The target is Cmr5 from Vibrio, a protein associated with the type III-B CRISPR RAMP module. The site is mostly helical, joining a stretch near the start of the chain, with its adjoining loop, to a stretch near the end. The binder is an antibody Fv.

Target sequence: MSEILLSHQRAMHCYDQLNITDKDTLENYETTVAGMPAFLRNNGLLHFIALLTQKSDHTAYKFCLDALEQWLTKQSWTDYRADEKKTLYQYLLEHETMTTQEHIAIENEVNELLVWLKSLLRAKKTMSAQQAQKTSTAGGKE

Starting design: VH: QVQLVQSGAEVKKPGASVKVSCETSGYTITDFPISWVRQAPGHGLEWMGWIAIELGMTNYAQKLQGRVTMTTDTSTSTAYMELRSLRSDDTAVYYCARHDFFIRSFDYWGQGTLVTVSS VL: DIQMTQSPSSVSASVGDRVTITCRASQGINNFLAWFQHKPGKAPKLLIYAASTLQSGVPSRFSGSGSGTDFTLTISSLQPEDFATYYCQQDYNMRLTFGQGTRLEIK

Here is the predicted structure of the unmutated complex.
Amino acid sequence: MSEILLSHQRAMHCYDQLNITDKDTLENYETTVAGMPAFLRNNGLLHFIALLTQKSDHTAYKFCLDALEQWLTKQSWTDYRADEKKTLYQYLLEHETMTTQEHIAIENEVNELLVWLKSLLRAKKTMSAQQAQKTSTAGGKE
Amino acid sequence: QVQLVQSGAEVKKPGASVKVSCETSGYTITDFPISWVRQAPGHGLEWMGWIAIELGMTNYAQKLQGRVTMTTDTSTSTAYMELRSLRSDDTAVYYCARHDFFIRSFDYWGQGTLVTVSS
Amino acid sequence: DIQMTQSPSSVSASVGDRVTITCRASQGINNFLAWFQHKPGKAPKLLIYAASTLQSGVPSRFSGSGSGTDFTLTISSLQPEDFATYYCQQDYNMRLTFGQGTRLEIK
């Protein structure tokens, strides 16, 4: 029961975070996030979060990092809280007493959210493309 | 050119089930979720749930959980809504609608299917 | 689930009048609010999404505003074809709800 609820909670969180009304921004986000699950899998949590942190001056990377940080802040099993003093990257580096269990749990949640973000972005991209096509088609023909 | 065409009106007895179909055309059915919305006589619109094939997910309104099943057949581009253990207060016009997550609403609707539940 | 409360429940107005309908959410929903027009015997018609974005093909006399919990639909100059019931709809978290509706009577 709680796993079913948690999966839906992850999806709903990602859906809430995806407040994008501009098609070009949506396309950029979709393209950027599409490879992230594989990157995490191939390189591990610390390297992936380092990448997001390094590239956070780019809107799509900052969006993704913010969505992950906001989700983890809601979780009672970790002490991580998003604030101005400590990024998720700093938390992972400086938390020398972090258990293997917490590290694995954070990585699992990051992976689960990336999969939802990727799926939702792809869906929204398809939908927004058909909206533009509908407008174009309505102007000339269906 | 996007069109949603629903099955015809049905009359059912309490305790029976109904399965309403919604045939889509003019787009790829897997690209958008399908929502079902109903309106009982004298009442407002009520969202029943949606099915999103691409996400492998369904989401049902709380009051209908356990009584409703939403499915699709991609080979015929048809969505289905089955409501079980019918009661007289399930008498309503049932609509399918194309759910668009980008606009967070419904842009195309079926014509509606009247389901009457009476003894 | 998020409750949507509309007011008034009905309004009577003349052609040419300005009409405002309100919708209040039981929690913040950002701008994730749509407005529908529903006439008897027809499917609902999307007027506005994202609180203020006018759907393609909808007359410019319709406008929407608000964010958070309080939203309005305004019809700047009523036309005879605007007789209908109007609904707000939220989709904040993939679990949708409608307001109870506002019946607009012309005249």

All structures and binding outcomes here are computed, and none is measured. Binder residues carry H: for the heavy chain or L: for the light chain, and are numbered sequentially along each chain. Residues without a prefix, such as the histidine H8, belong to the target. Each step makes a swap in the reference, the best design so far, which is initially the starting design.

Given H:F32->H, in CDR-H1, the variant is expected to bind about as well as the reference. The phenylalanine rests against M127 and Q130. Histidine keeps the M127 contact and hydrogen-bonds to Q130, so a polar interaction seems to compensate for the lost packing. The reference stays as it is.

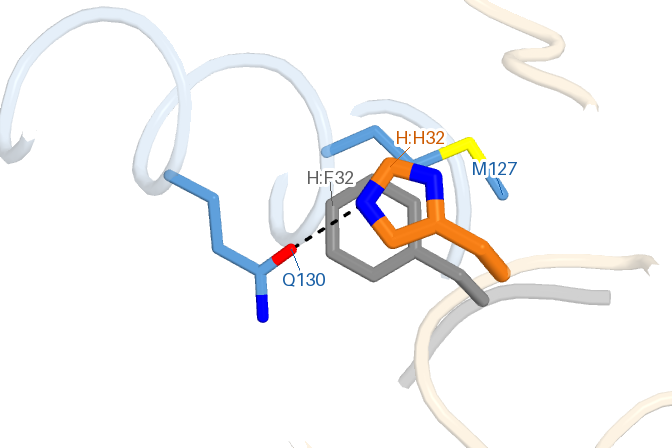
H:F32->H beside M127 and Q130, with the old side chain in gray, the new one in orange and target residues in blue. Here and below, any dashes link polar atoms that lie close in one sampled model; the text follows the consensus of the predictions, so the two can differ.

L:N31->D, in CDR-L1, produces far looser predicted binding than the reference. The asparagine only grazes N19, yet the variant has no reliable placement on the target. Since aspartate is nearly the same shape, the added negative charge is the likely cause.

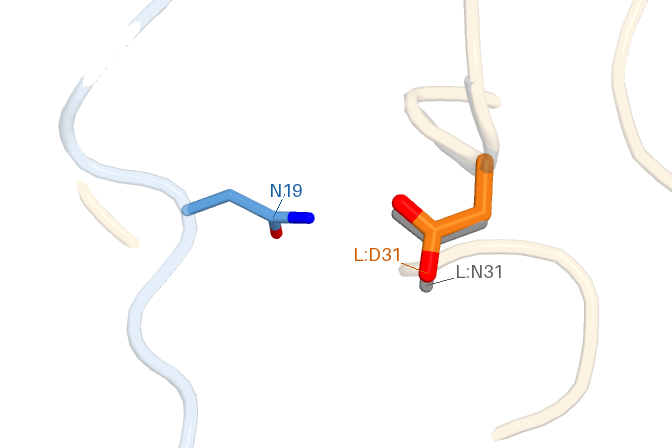
L:N31->D near N19, with the variant overlaid on the reference pose.

The complex with the L:N31->H variant is modelled to hold about as tightly as the reference. Histidine lies against T21 where asparagine brushed N19, and elsewhere H:R98 comes near the like-charged K134. This position apparently accepts a larger, mostly neutral side chain, but the swap is not kept.

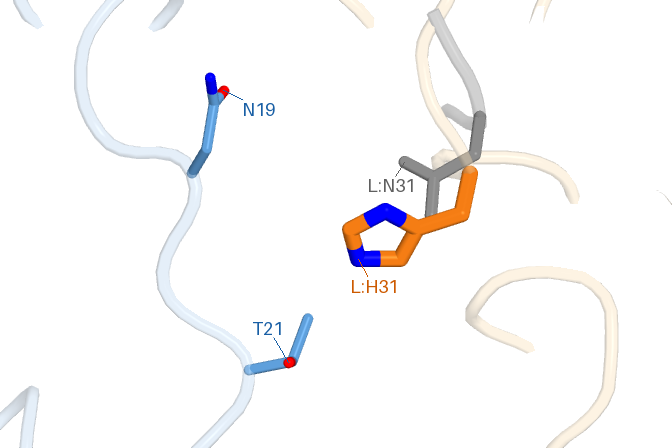
L:N31->H with N19 and T21.

For H:D100->V, in CDR-H3, predicted affinity falls below that of the reference. The aspartate touches M127 and hydrogen-bonds to Q131. Valine makes no lasting target contact, and the binder adopts another pose. A branched, nonpolar side chain may be unable to support this loop's arrangement.

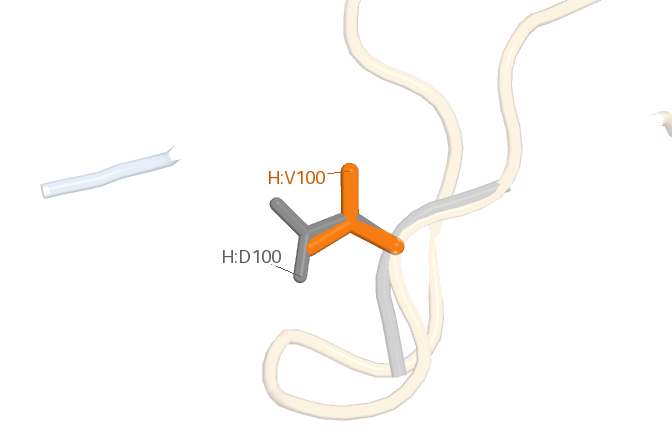
H:D100->V, with the reference binder overlaid on the variant's pose.

The binder with L:F32->Y, in CDR-L1, is predicted to bind far less avidly than the reference. The phenylalanine sits against N19, whereas the tyrosine variant finds no dependable pose. Only a hydroxyl is added, which suggests that the ring tip lacks room or a suitable polar partner.

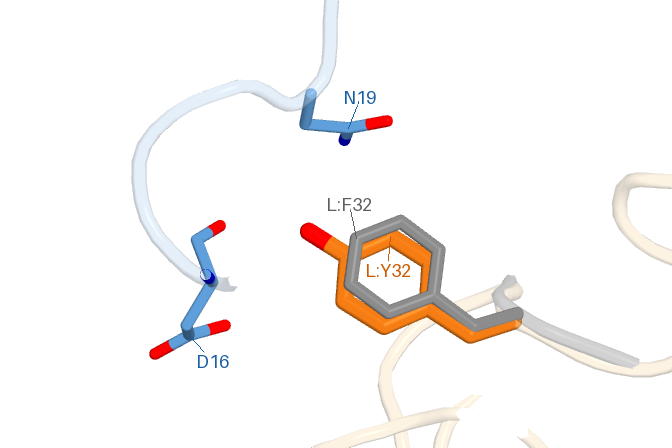
L:F32->Y near D16 and N19, with the variant overlaid on the reference pose.

Given H:Y108->L, in CDR-H3, the variant is expected to fall short of the reference. The tyrosine ring lies against K134, while leucine has no persistent target contact. The hydrogen bond from H:D107 to Q131 also disappears, and H:R98 approaches the like-charged K134. A broad ring probably suits the lysine's long side chain better.

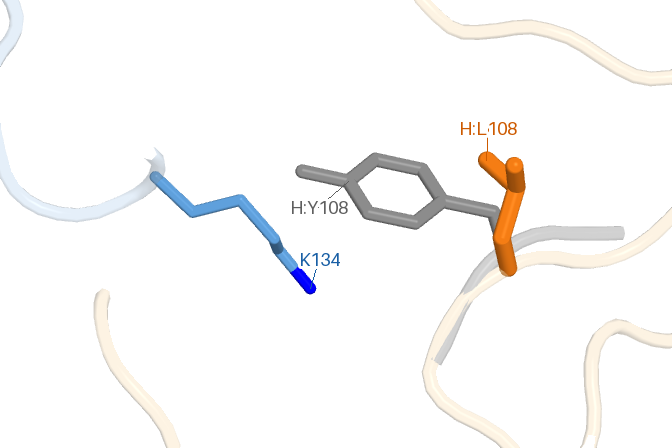
H:Y108->L with K134.

H:D107->E, next door in CDR-H3, gives much looser computed binding than the reference. The aspartate hydrogen-bonds to Q131, but with glutamate the binder's placement becomes uncertain. The charge is unchanged, so the extra length is the likely problem, either at the interface or at the base of the loop.

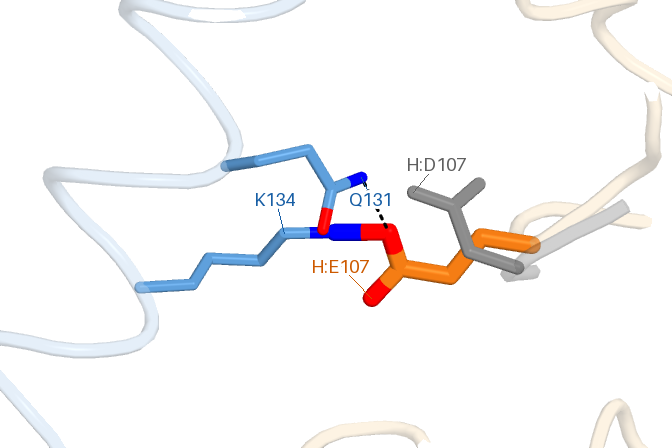
H:D107->E with Q131 and K134.

The complex with the H:F32->W variant is modelled to be much weaker than the reference. Phenylalanine's packing against M127 and Q130 gives way to an unresolved binding mode. As histidine is tolerated here, the space seems to fit a single ring but not the bulkier indole.

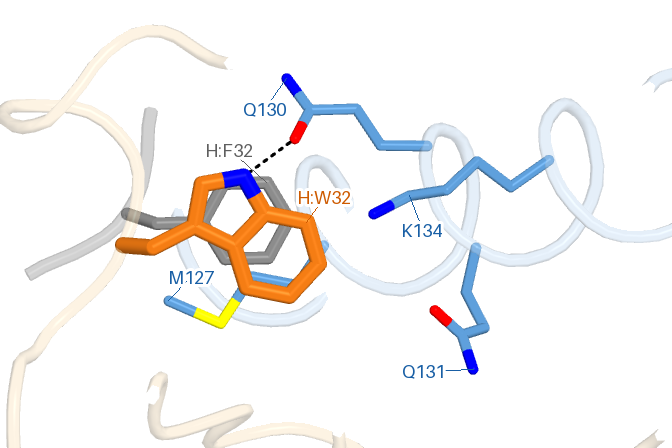
H:F32->W with M127, Q130, Q131 and K134.

For H:P33->Y, also in CDR-H1, predicted affinity drops far below that of the reference. The proline nestles against M127, and the tyrosine variant has no convincing pose. The swap adds bulk and removes proline's restraint on the backbone, and either could disturb the fit.

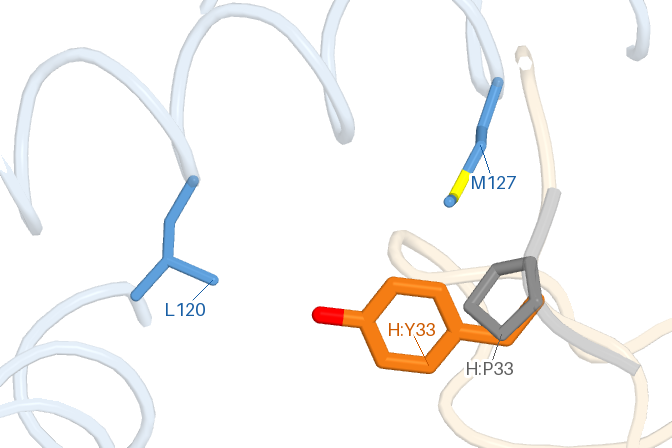
H:P33->Y near L120 and M127, with the variant overlaid on the reference pose.

The binder with L:D91->W, in CDR-L3, is expected to bind less avidly than the reference. The aspartate both hydrogen-bonds to Y15 and packs against it. With tryptophan the binder moves, and the new ring contacts S76 and hydrogen-bonds to its backbone. These new contacts apparently cannot make up for leaving Y15.

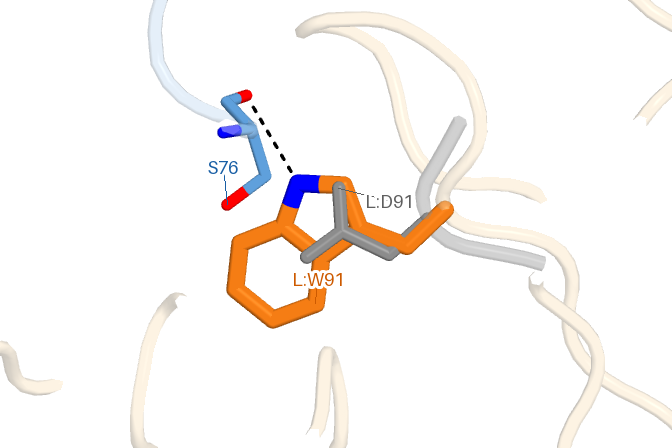
L:D91->W with S76, the reference binder overlaid on the variant's pose.

Given H:M57->T, in CDR-H2, the variant is predicted to fall far short of the reference. Methionine lies across H8 and A11, while the threonine variant settles into no clear pose. A short, polar, branched residue probably cannot cover this helix surface as a long, flexible, nonpolar one does.

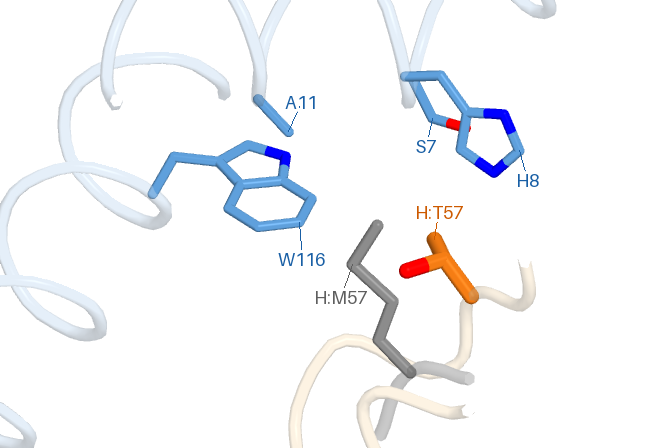
H:M57->T with S7, H8, A11 and W116.

H:D100->N, in CDR-H3, produces tighter predicted binding than the reference. Asparagine keeps the M127 contact, although the hydrogen bonds to Q131 from this position and from H:D107 are lost. The contacts alone do not explain the gain. Taken with the valine result, it suggests that the position favors aspartate's shape and polarity without its charge. This variant becomes the reference.

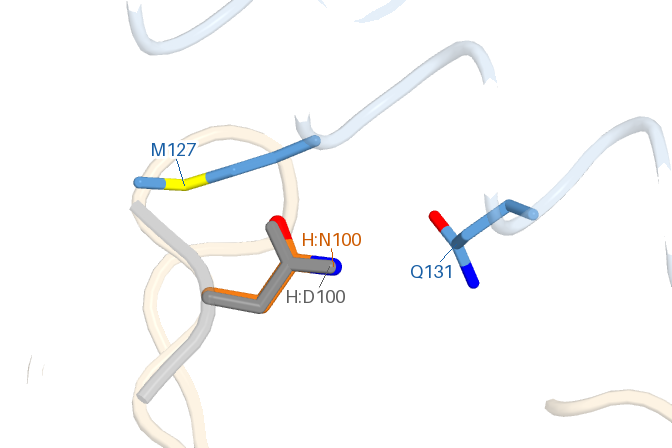
H:D100->N with M127 and Q131.

The complex with the H:T58->I variant, changed in CDR-H2, is computed to be about as tight as the new reference. Threonine's backbone hydrogen-bonds to H8, whereas isoleucine only skims that residue, and L:M94 loses its contact with A11. These losses seem to cost little, but with no gain the swap is set aside.

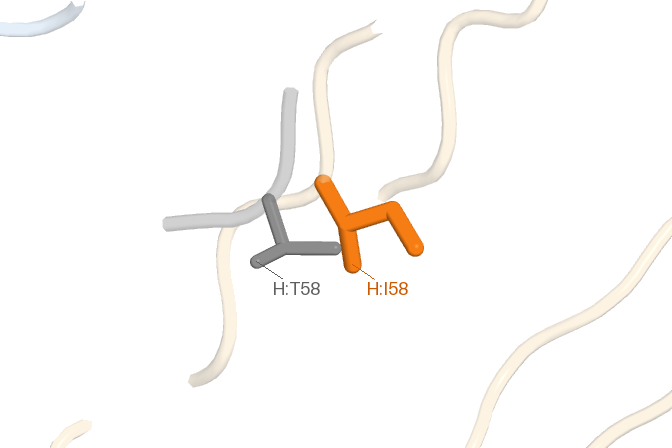
The H:T58->I swap in close-up.

For L:D91->S, in CDR-L3, predicted affinity is lower than that of the reference. The hydrogen bond and packing with Y15 are gone, the pose changes, and serine merely brushes R81. Since both a small and a large replacement relocate the binder, the aspartate probably helps anchor it on Y15.

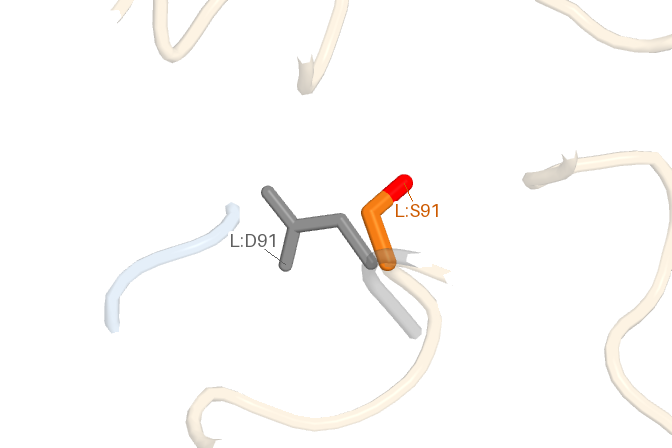
L:D91->S, with the reference binder overlaid on the variant's pose.

The binder with H:P33->L, in CDR-H1, is modelled to bind much less avidly than the reference. Proline's contact with M127 again gives way to an uncertain placement. Leucine is nonpolar and smaller than tyrosine, yet it also fares poorly, which points to a need for proline's compactness or rigidity.

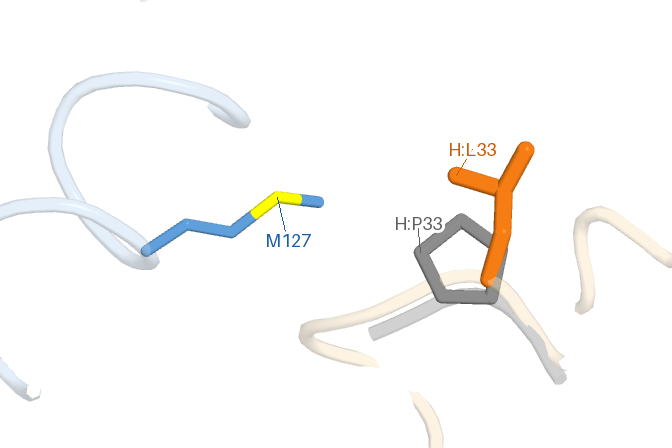
H:P33->L near M127, with the variant overlaid on the reference pose.

Given L:Y92->K, in CDR-L3, the variant is expected to surpass the reference in binding the target. Tyrosine packs against D16 and hydrogen-bonds to it. Lysine preserves the packing and forms a salt bridge with the same residue, and this pairing of opposite charges plausibly accounts for the gain. The variant, which also carries H:D100->N, becomes the reference.

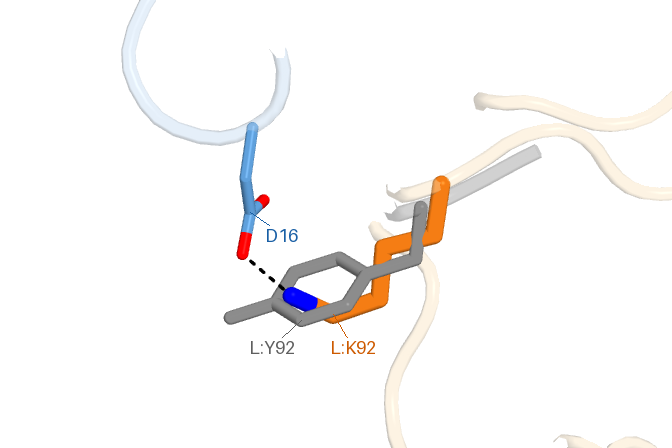
L:Y92->K with D16.

H:T58->Q, in CDR-H2, yields predicted binding about equivalent to the reference. In this background threonine is only in glancing contact with H8, and so is glutamine. Together with the isoleucine result, this suggests that the side chain contributes little. The swap is not carried forward.

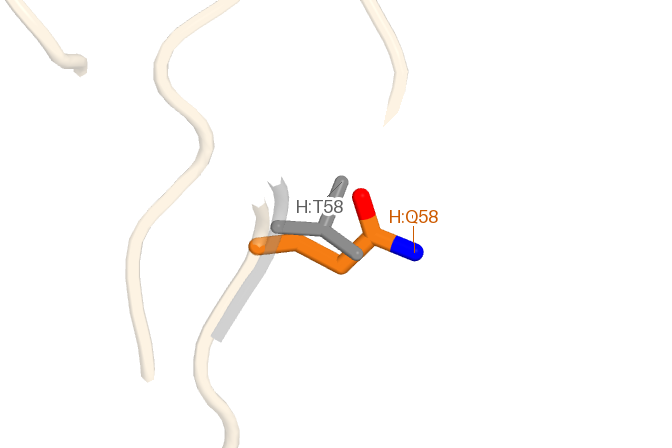
The H:T58->Q swap in close-up.

The best design overall is H:D100->N + L:Y92->K. It is predicted to bind far better than the starting design, with a confidently modelled interface.

Final design: VH: QVQLVQSGAEVKKPGASVKVSCETSGYTITDFPISWVRQAPGHGLEWMGWIAIELGMTNYAQKLQGRVTMTTDTSTSTAYMELRSLRSDDTAVYYCARHNFFIRSFDYWGQGTLVTVSS VL: DIQMTQSPSSVSASVGDRVTITCRASQGINNFLAWFQHKPGKAPKLLIYAASTLQSGVPSRFSGSGSGTDFTLTISSLQPEDFATYYCQQDKNMRLTFGQGTRLEIK

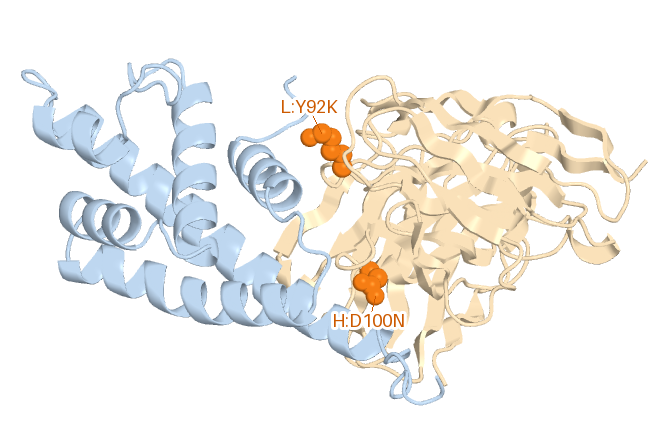
The whole final complex, with the target in pale blue, the binder in pale orange and the side chains that differ from the start as orange spheres.

The predictions favor a binder that grips both stretches of the site. Around Y15 and D16, they favor aspartate at L:91 to hydrogen-bond with the tyrosine and lysine at L:92 to pair with the acid. They also favor phenylalanine at L:32 against N19, and methionine at H:57, which in the final model spans H8, A11 and W116. Around M127, the preferred residues are a single ring at H:32, proline at H:33 and a small, neutral, polar asparagine at H:100. Aspartate at H:107 and tyrosine at H:108 do better than the alternatives tried, although neither is a main contact in the final model.

Other contacts come from positions that are never varied, so their preferences remain untested. H:F101 lies against Y15, L120 and M127, H:F102 against L26 and S128, and H:L55 against W116. L:M94 covers A11, M12 and Y15, while H:R104 hydrogen-bonds to the backbone of Y15 and L18, and H:D31 and L:Q55 hydrogen-bond to Q130 and Q131 respectively.

The predictions argue against added bulk at H:32, H:33 and L:32, a longer acid at H:107, a short polar residue at H:57, a branched nonpolar one at H:100, and negative charge at L:31. H:58 is tolerant, as is L:31 toward histidine, but neither offers a predicted gain with the residues tried.